Swapping residues in an antibody against mRNA interferase

The target is a bacterial mRNA interferase: MNRGDVYWVNLDPTTGSEINKLRPCVLVGATPINQARRTVVVVPLSTSATARPPITISVSCLGKQVTAVCDQIRTVDKSRLKNVAGSLSDKDLNALDDGLRQILCL

The starting antibody Fv, with its heavy (H:) and light (L:) chains each numbered sequentially, is: VH: EVQLLESGGGLVQPGGSLRLSCAVSGITFGASYFNWVRQAPGKGLEWIGIIDDDGSTDYATWAKGRFTISRDNSKNTVYLQMNSLRAEDTAVYYCARIDFSGLIERPLDLWGQGTLVTVSS VL: DIQMTQSPSSVSASVGDRVTITCQSSPSISDEDLSWYQQKPGKAPKLLIYEAKFLFSGVPSRFSGSGSGTDFTLTISSLQPEDFATYYCGGEDDNTYIMTFGGGTKVEIK

All structures and changes in binding described here are computed predictions, and none has been checked by experiment.

What does H:L103Y do in CDR-H3? Prediction: binding is reduced. The leucine rests against C61 and V66 (residues without a prefix are the target's). Tyrosine may be too bulky here, though the design has no reliable pose to show it. The starting antibody remains the parent, the best design so far, on which each swap is made.

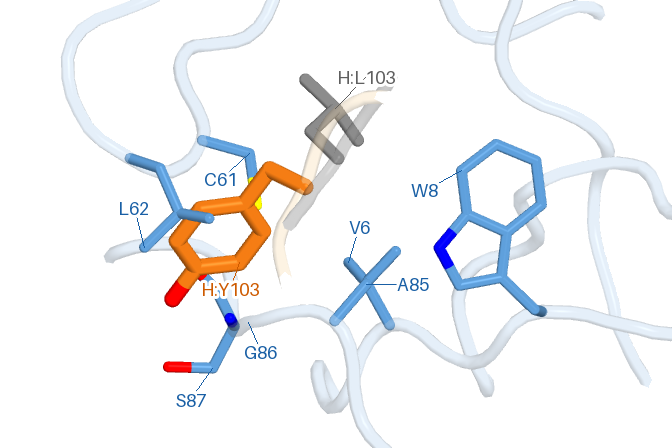
H:L103Y laid onto the parent's pose, with the old side chain gray, the new one orange, and target residues including W8, C61 and L62 blue. Throughout, dashed lines are the polar contacts of just the one model drawn; the discussion ignores those that don't recur across predictions.

How does H:Y33K/L:N95W fare, in CDR-H1 and CDR-L3? Prediction: binding is greatly reduced. In the parent, H:Y33 lies against L22 and L:N95 forms a backbone-to-backbone hydrogen bond with K21. Neither replacement can be placed with confidence, so the loss cannot be traced to either.

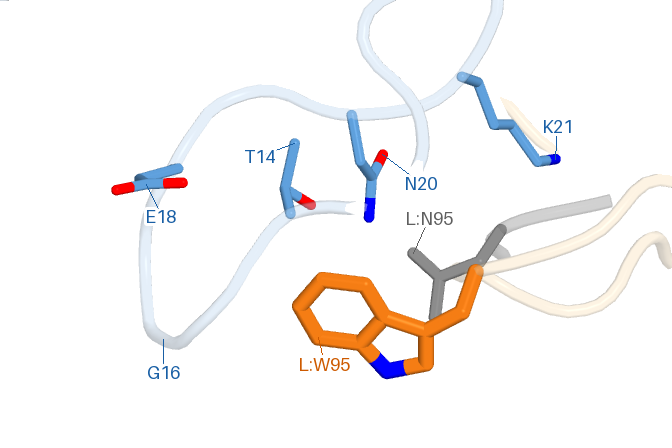
L:N95W beside target T14, G16 and K21.

What about H:D54N/L:D93T, in CDR-H2 and CDR-L3? Prediction: the pair sharply reduces binding. H:D54 has a salt bridge to K82, and the L:D93 backbone hydrogen-bonds to K21. Removing negative charge near these lysines is a plausible cost, but there is no dependable pose to confirm it.

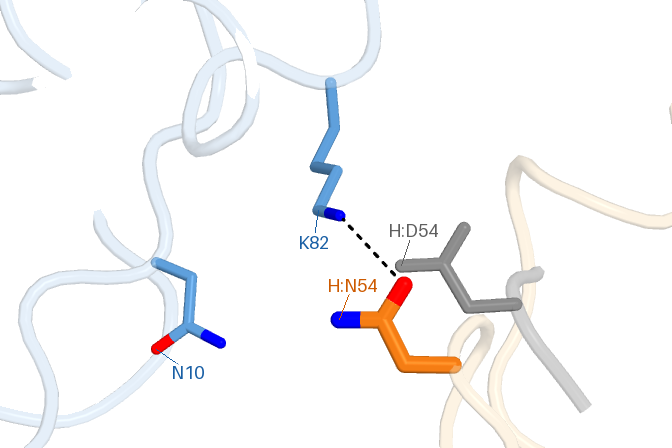
H:D54N with target N10 and K82.

Does H:T57R matter in CDR-H2? Prediction: binding is essentially unchanged, and the parent stays. Threonine's backbone hydrogen bond to E18 gives way to an arginine that only grazes S17, E18 and I19, suggesting that this bond contributes little.

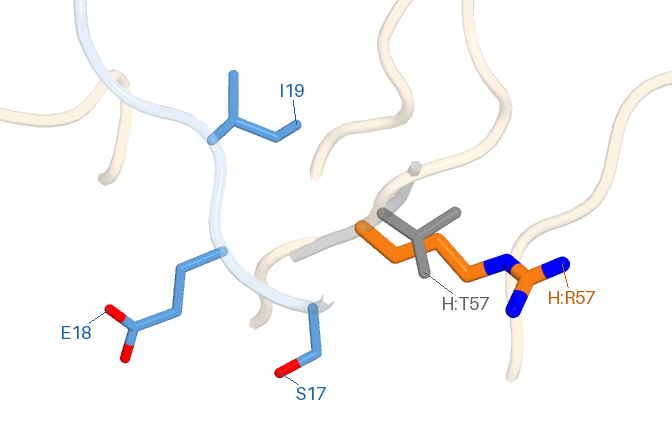
H:T57R alongside target S17, E18 and I19.

What happens when L:D93K reverses a charge in CDR-L3? Prediction: reduced binding. The backbone bond to K21 disappears, and the lysine finds no lasting partner. A positive charge may sit poorly near K21 and shift the loop.

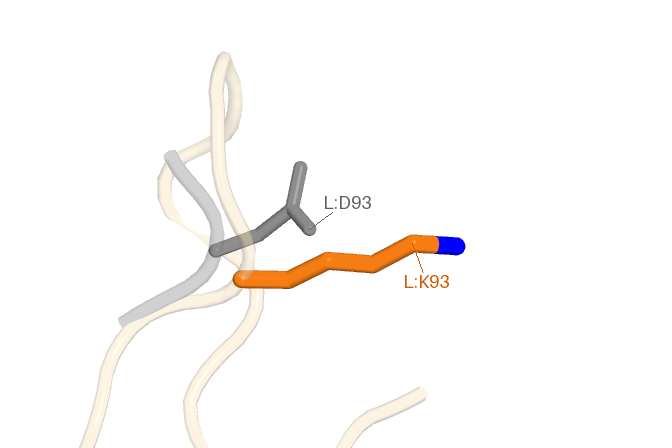
L:D93K, with the parent laid onto the new pose and no target residue near enough to draw.

What comes of adding aromatic rings with H:I104W/L:E51Y? Prediction: binding is strongly reduced. H:I104 in CDR-H3 contacts T47 and K64, while L:E51 in CDR-L2 hydrogen-bonds to T47. Large rings might crowd this shared patch, although the new pose is too uncertain to tell.

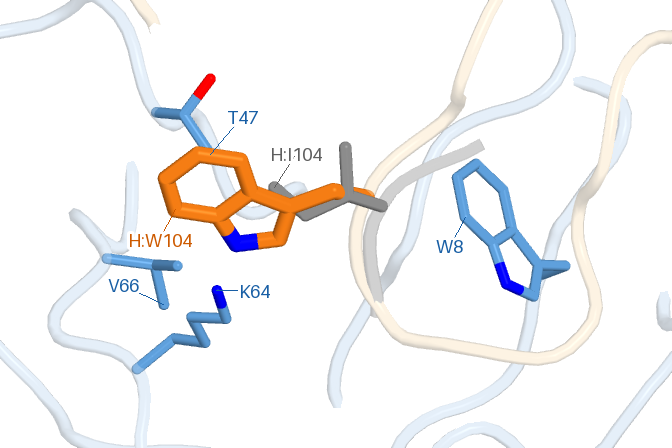
H:I104W near target T47, K64 and V66.

And H:I104V/L:N95R? Prediction: binding is improved, making this design the parent. The smaller valine keeps K64 but loses T47. In CDR-L3, asparagine's backbone bond to K21 is replaced by arginine's hydrogen bonds to T14 and to the backbones of T14 and G16. Arginine's length and hydrogen-bond donors suit that target loop, but either swap could account for the gain.

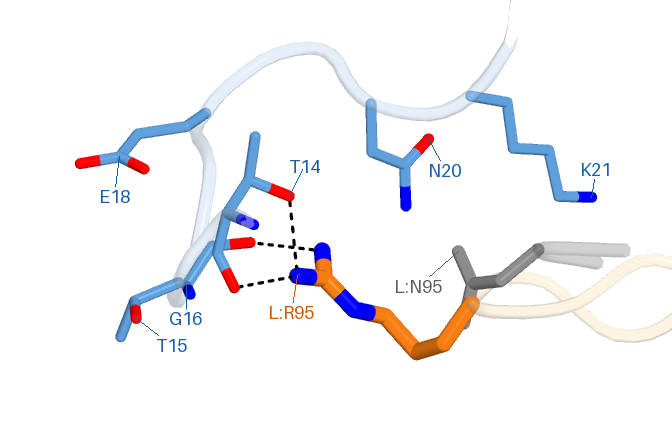
L:N95R with target T14, T15, G16 and K21.

Does moving a methyl group, as in H:L103I, make a difference? Prediction: it improves binding, and the swap is kept. Leucine touches C61 and V66, whereas isoleucine settles against P24, C61 and K64. With size and hydrophobicity nearly identical, a better match in shape is the likely reason.

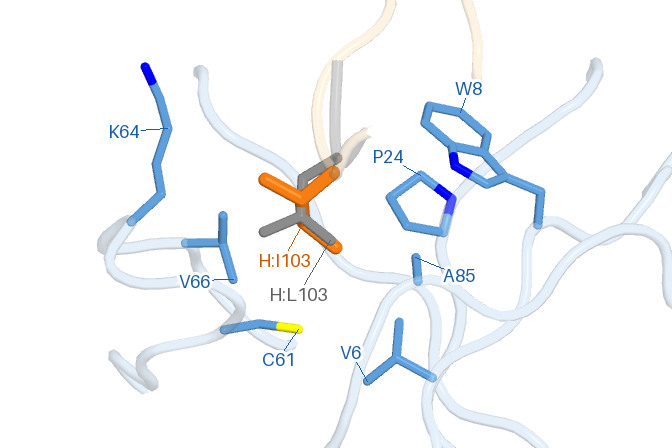
H:L103I among target P24, C61, K64 and V66.

What does the charge reversal H:E105K do in CDR-H3? Prediction: improved binding, so lysine joins the parent. Glutamate only brushes W8, and lysine ends up near the similarly charged K21, which does not explain a gain. The benefit may be indirect, since L:E32 acquires hydrogen bonds to the backbones of T47 and S48.

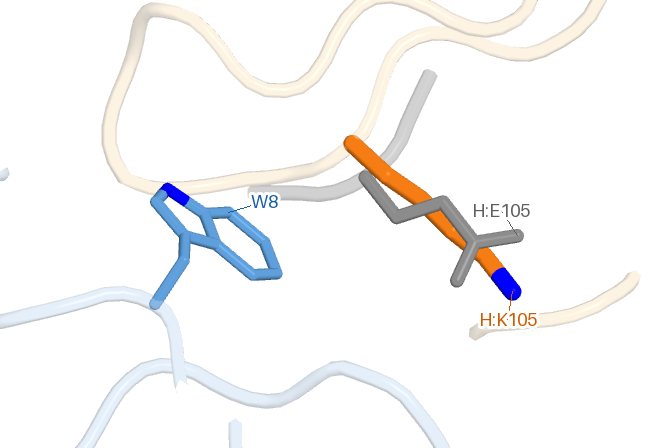
H:E105K next to target W8.

How does CDR-L3 respond to L:T96Y? Prediction: binding is reduced. Threonine and tyrosine both hydrogen-bond to K21 through their backbone. The ring adds no contact, and the interface offers no clear reason for the loss.

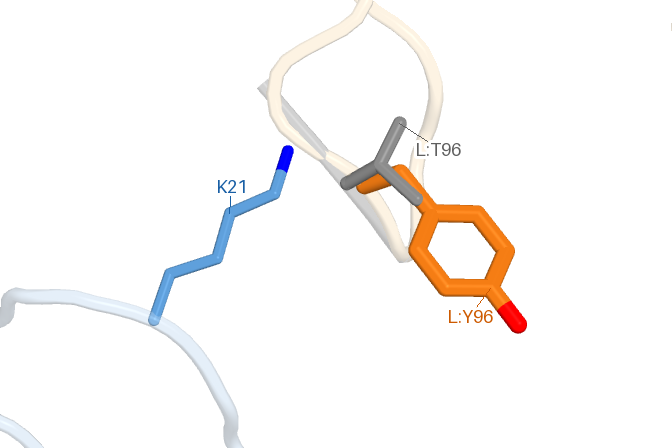
L:T96Y beside target K21.

What does H:I103Y do in the current parent? Prediction: this swap reduces binding. Isoleucine nestles among P24, C61, L62 and K64, while tyrosine lies against L62 and A85. New contacts appear elsewhere, including a salt bridge from L:E51 to K64, but H:F100 loses its backbone bond to W8 and L:E32 loses bonds to S46 and the S48 backbone. Together with H:L103Y, this suggests the site fits a compact aliphatic group better than a ring.

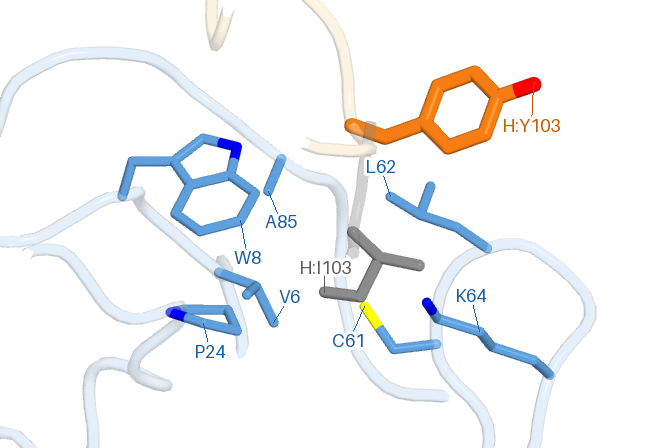
H:I103Y with target P24, C61, L62 and A85.

Where does H:D53E/H:G102Y lead? Prediction: to greatly reduced binding. In CDR-H2, glutamate preserves aspartate's salt bridge to K82. In CDR-H3, tyrosine retains glycine's backbone bond to W8, and also touches L62 and hydrogen-bonds to its backbone. These apparently favorable contacts leave the loss unexplained.

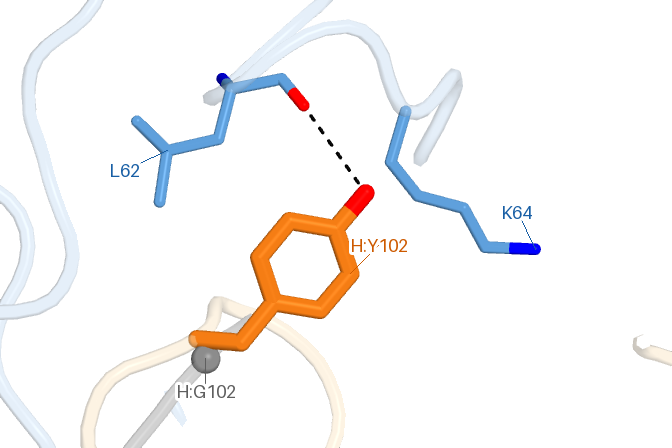
H:G102Y near target L62 and K64.

What is the effect of H:I103D/L:E32W? Prediction: binding is much reduced. Aspartate gives up isoleucine's packing and merely skims W8, L62 and A85. In CDR-L1, L:E32 has a salt bridge to R23 and hydrogen bonds along S46, T47 and S48, which tryptophan exchanges for packing against P24, L45, S46 and T47. The H:F100 bond to W8 and the L:E51 bond to T47 also go, although new salt bridges form elsewhere. Both the charge at a greasy site and the lost polar network could contribute.

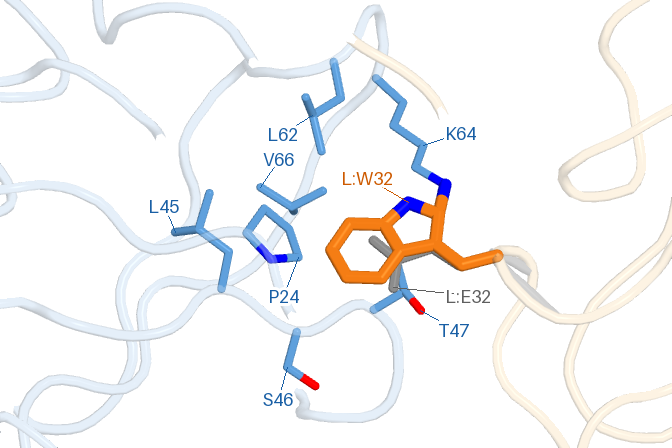
L:E32W, with the parent laid onto the new pose, near target P24, L45, S46 and T47.

What if H:F100P puts proline in CDR-H3? Prediction: a large reduction in binding. Phenylalanine presses against W8 and L22, and its backbone hydrogen-bonds to W8 and N83. Proline, with neither an aromatic ring nor a backbone NH, hardly reaches W8 and L22. H:Y33 also loses L22 and H:G102 its bond to W8, while CDR-H2 gains contacts at E18 and I19. The phenylalanine probably helps position its neighbors.

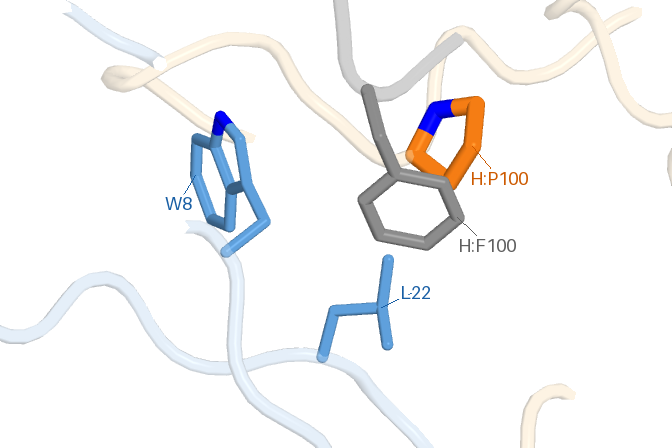
H:F100P with target W8 and L22.

How does L:E32L behave on its own? Prediction: binding is reduced. Leucine still leans on S48 but cannot reproduce glutamate's salt bridge to R23 or its hydrogen bonds from S46 to S48. H:K105 also comes close to the positive R23. This patch appears to prefer an acidic partner.

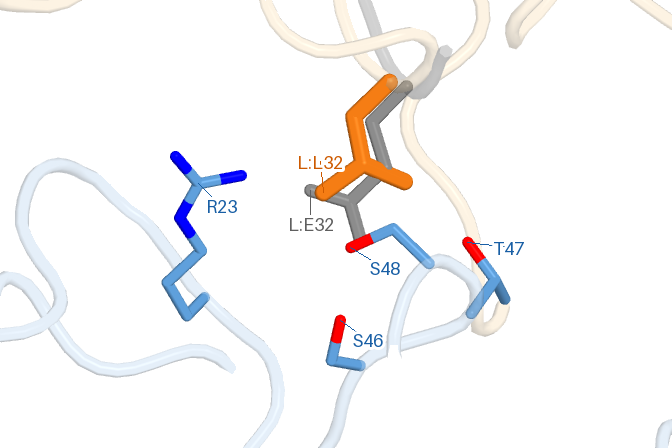
L:E32L facing target R23, S46, T47 and S48.

What follows from H:A31I/H:R106V, in CDR-H1 and CDR-H3? Prediction: binding is improved, and both swaps enter the parent. Neither original residue has a steady target contact. Isoleucine now reaches L22, K82 and N83, while valine remains unengaged and H:F100 loses its backbone bond to N83. The added packing is a plausible explanation, but no design separates it from removal of the arginine.

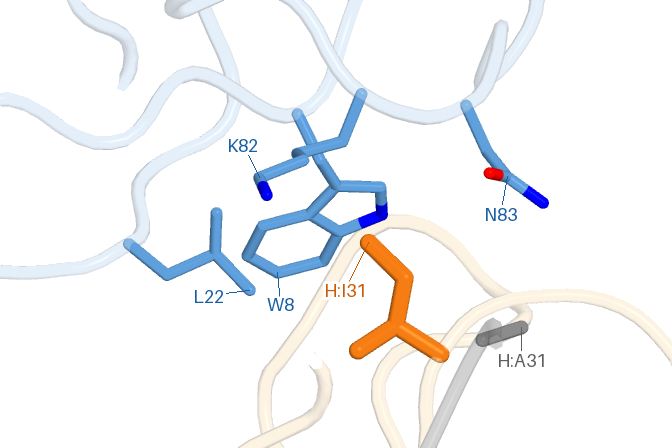
H:A31I among target W8, L22, K82 and N83.

How about H:G102E/L:E32I? Prediction: this design shows reduced binding. H:E102 keeps glycine's backbone bond to W8. L:I32 still touches S48 but forfeits the salt bridge to R23 and the hydrogen bonds to S46 and S48. That echoes L:E32L, though the heavy-chain swap may also play a part.

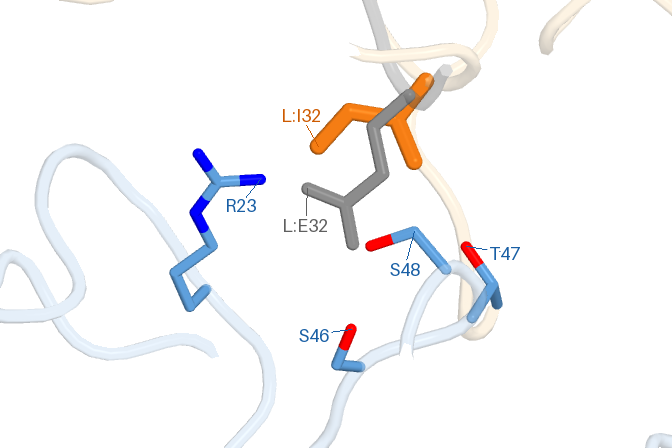
L:E32I beside target R23, S46, T47 and S48.

Does trimming CDR-H3 with H:V104A change anything? Prediction: binding is about the same, so valine stays. In this parent valine rests on T47, while alanine makes only glancing contact with W8, T47 and K64. Packing here seems to add little.

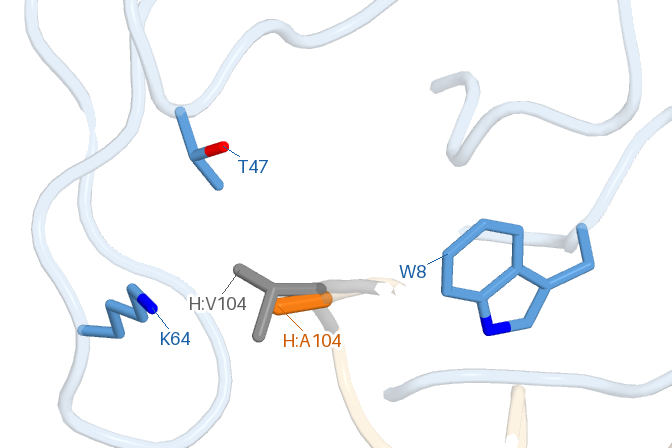
H:V104A near target W8, T47 and K64.

The best design overall carries H:A31I/H:L103I/H:I104V/H:E105K/H:R106V/L:N95R. Its predicted binding is greatly improved over the start, and its interface is modelled with confidence. Its sequence is: VH: EVQLLESGGGLVQPGGSLRLSCAVSGITFGISYFNWVRQAPGKGLEWIGIIDDDGSTDYATWAKGRFTISRDNSKNTVYLQMNSLRAEDTAVYYCARIDFSGIVKVPLDLWGQGTLVTVSS VL: DIQMTQSPSSVSASVGDRVTITCQSSPSISDEDLSWYQQKPGKAPKLLIYEAKFLFSGVPSRFSGSGSGTDFTLTISSLQPEDFATYYCGGEDDRTYIMTFGGGTKVEIK

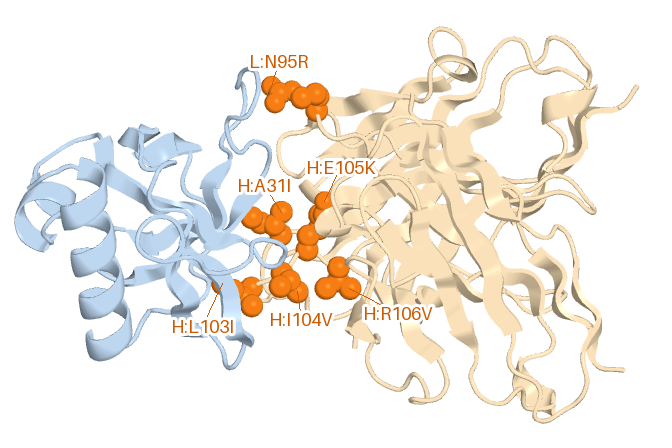
The final complex, with the target pale blue, the antibody pale orange and the changed side chains as orange spheres.

For this target, the predictions favor a closely fitted hydrophobic surface on the heavy chain. That means phenylalanine at H:100 against W8 and L22, isoleucine at H:103 against P24, C61 and K64, and a small side chain at H:104. H:Y33 and H:I31 add packing on L22, although isoleucine's gain is seen only together with H:R106V.

Around that surface, they favor acids facing the target's positive residues: H:D53 and H:D54 at K82, L:E92 at K21, and especially L:E32 at R23, where it also bonds to S46 and S48. CDR-L3 holds N20 and K21 through its backbone, and L:R95, introduced together with H:I104V, reaches T14 and G16. Lysine is preferred to glutamate at H:105, for no obvious local reason.

The predictions argue against tyrosine at H:103 or L:96, proline at H:100, lysine at L:93 and hydrophobic replacements for L:E32. Large aromatics at H:102, H:104, L:51 and L:95 also deserve caution, though each appears only alongside another swap.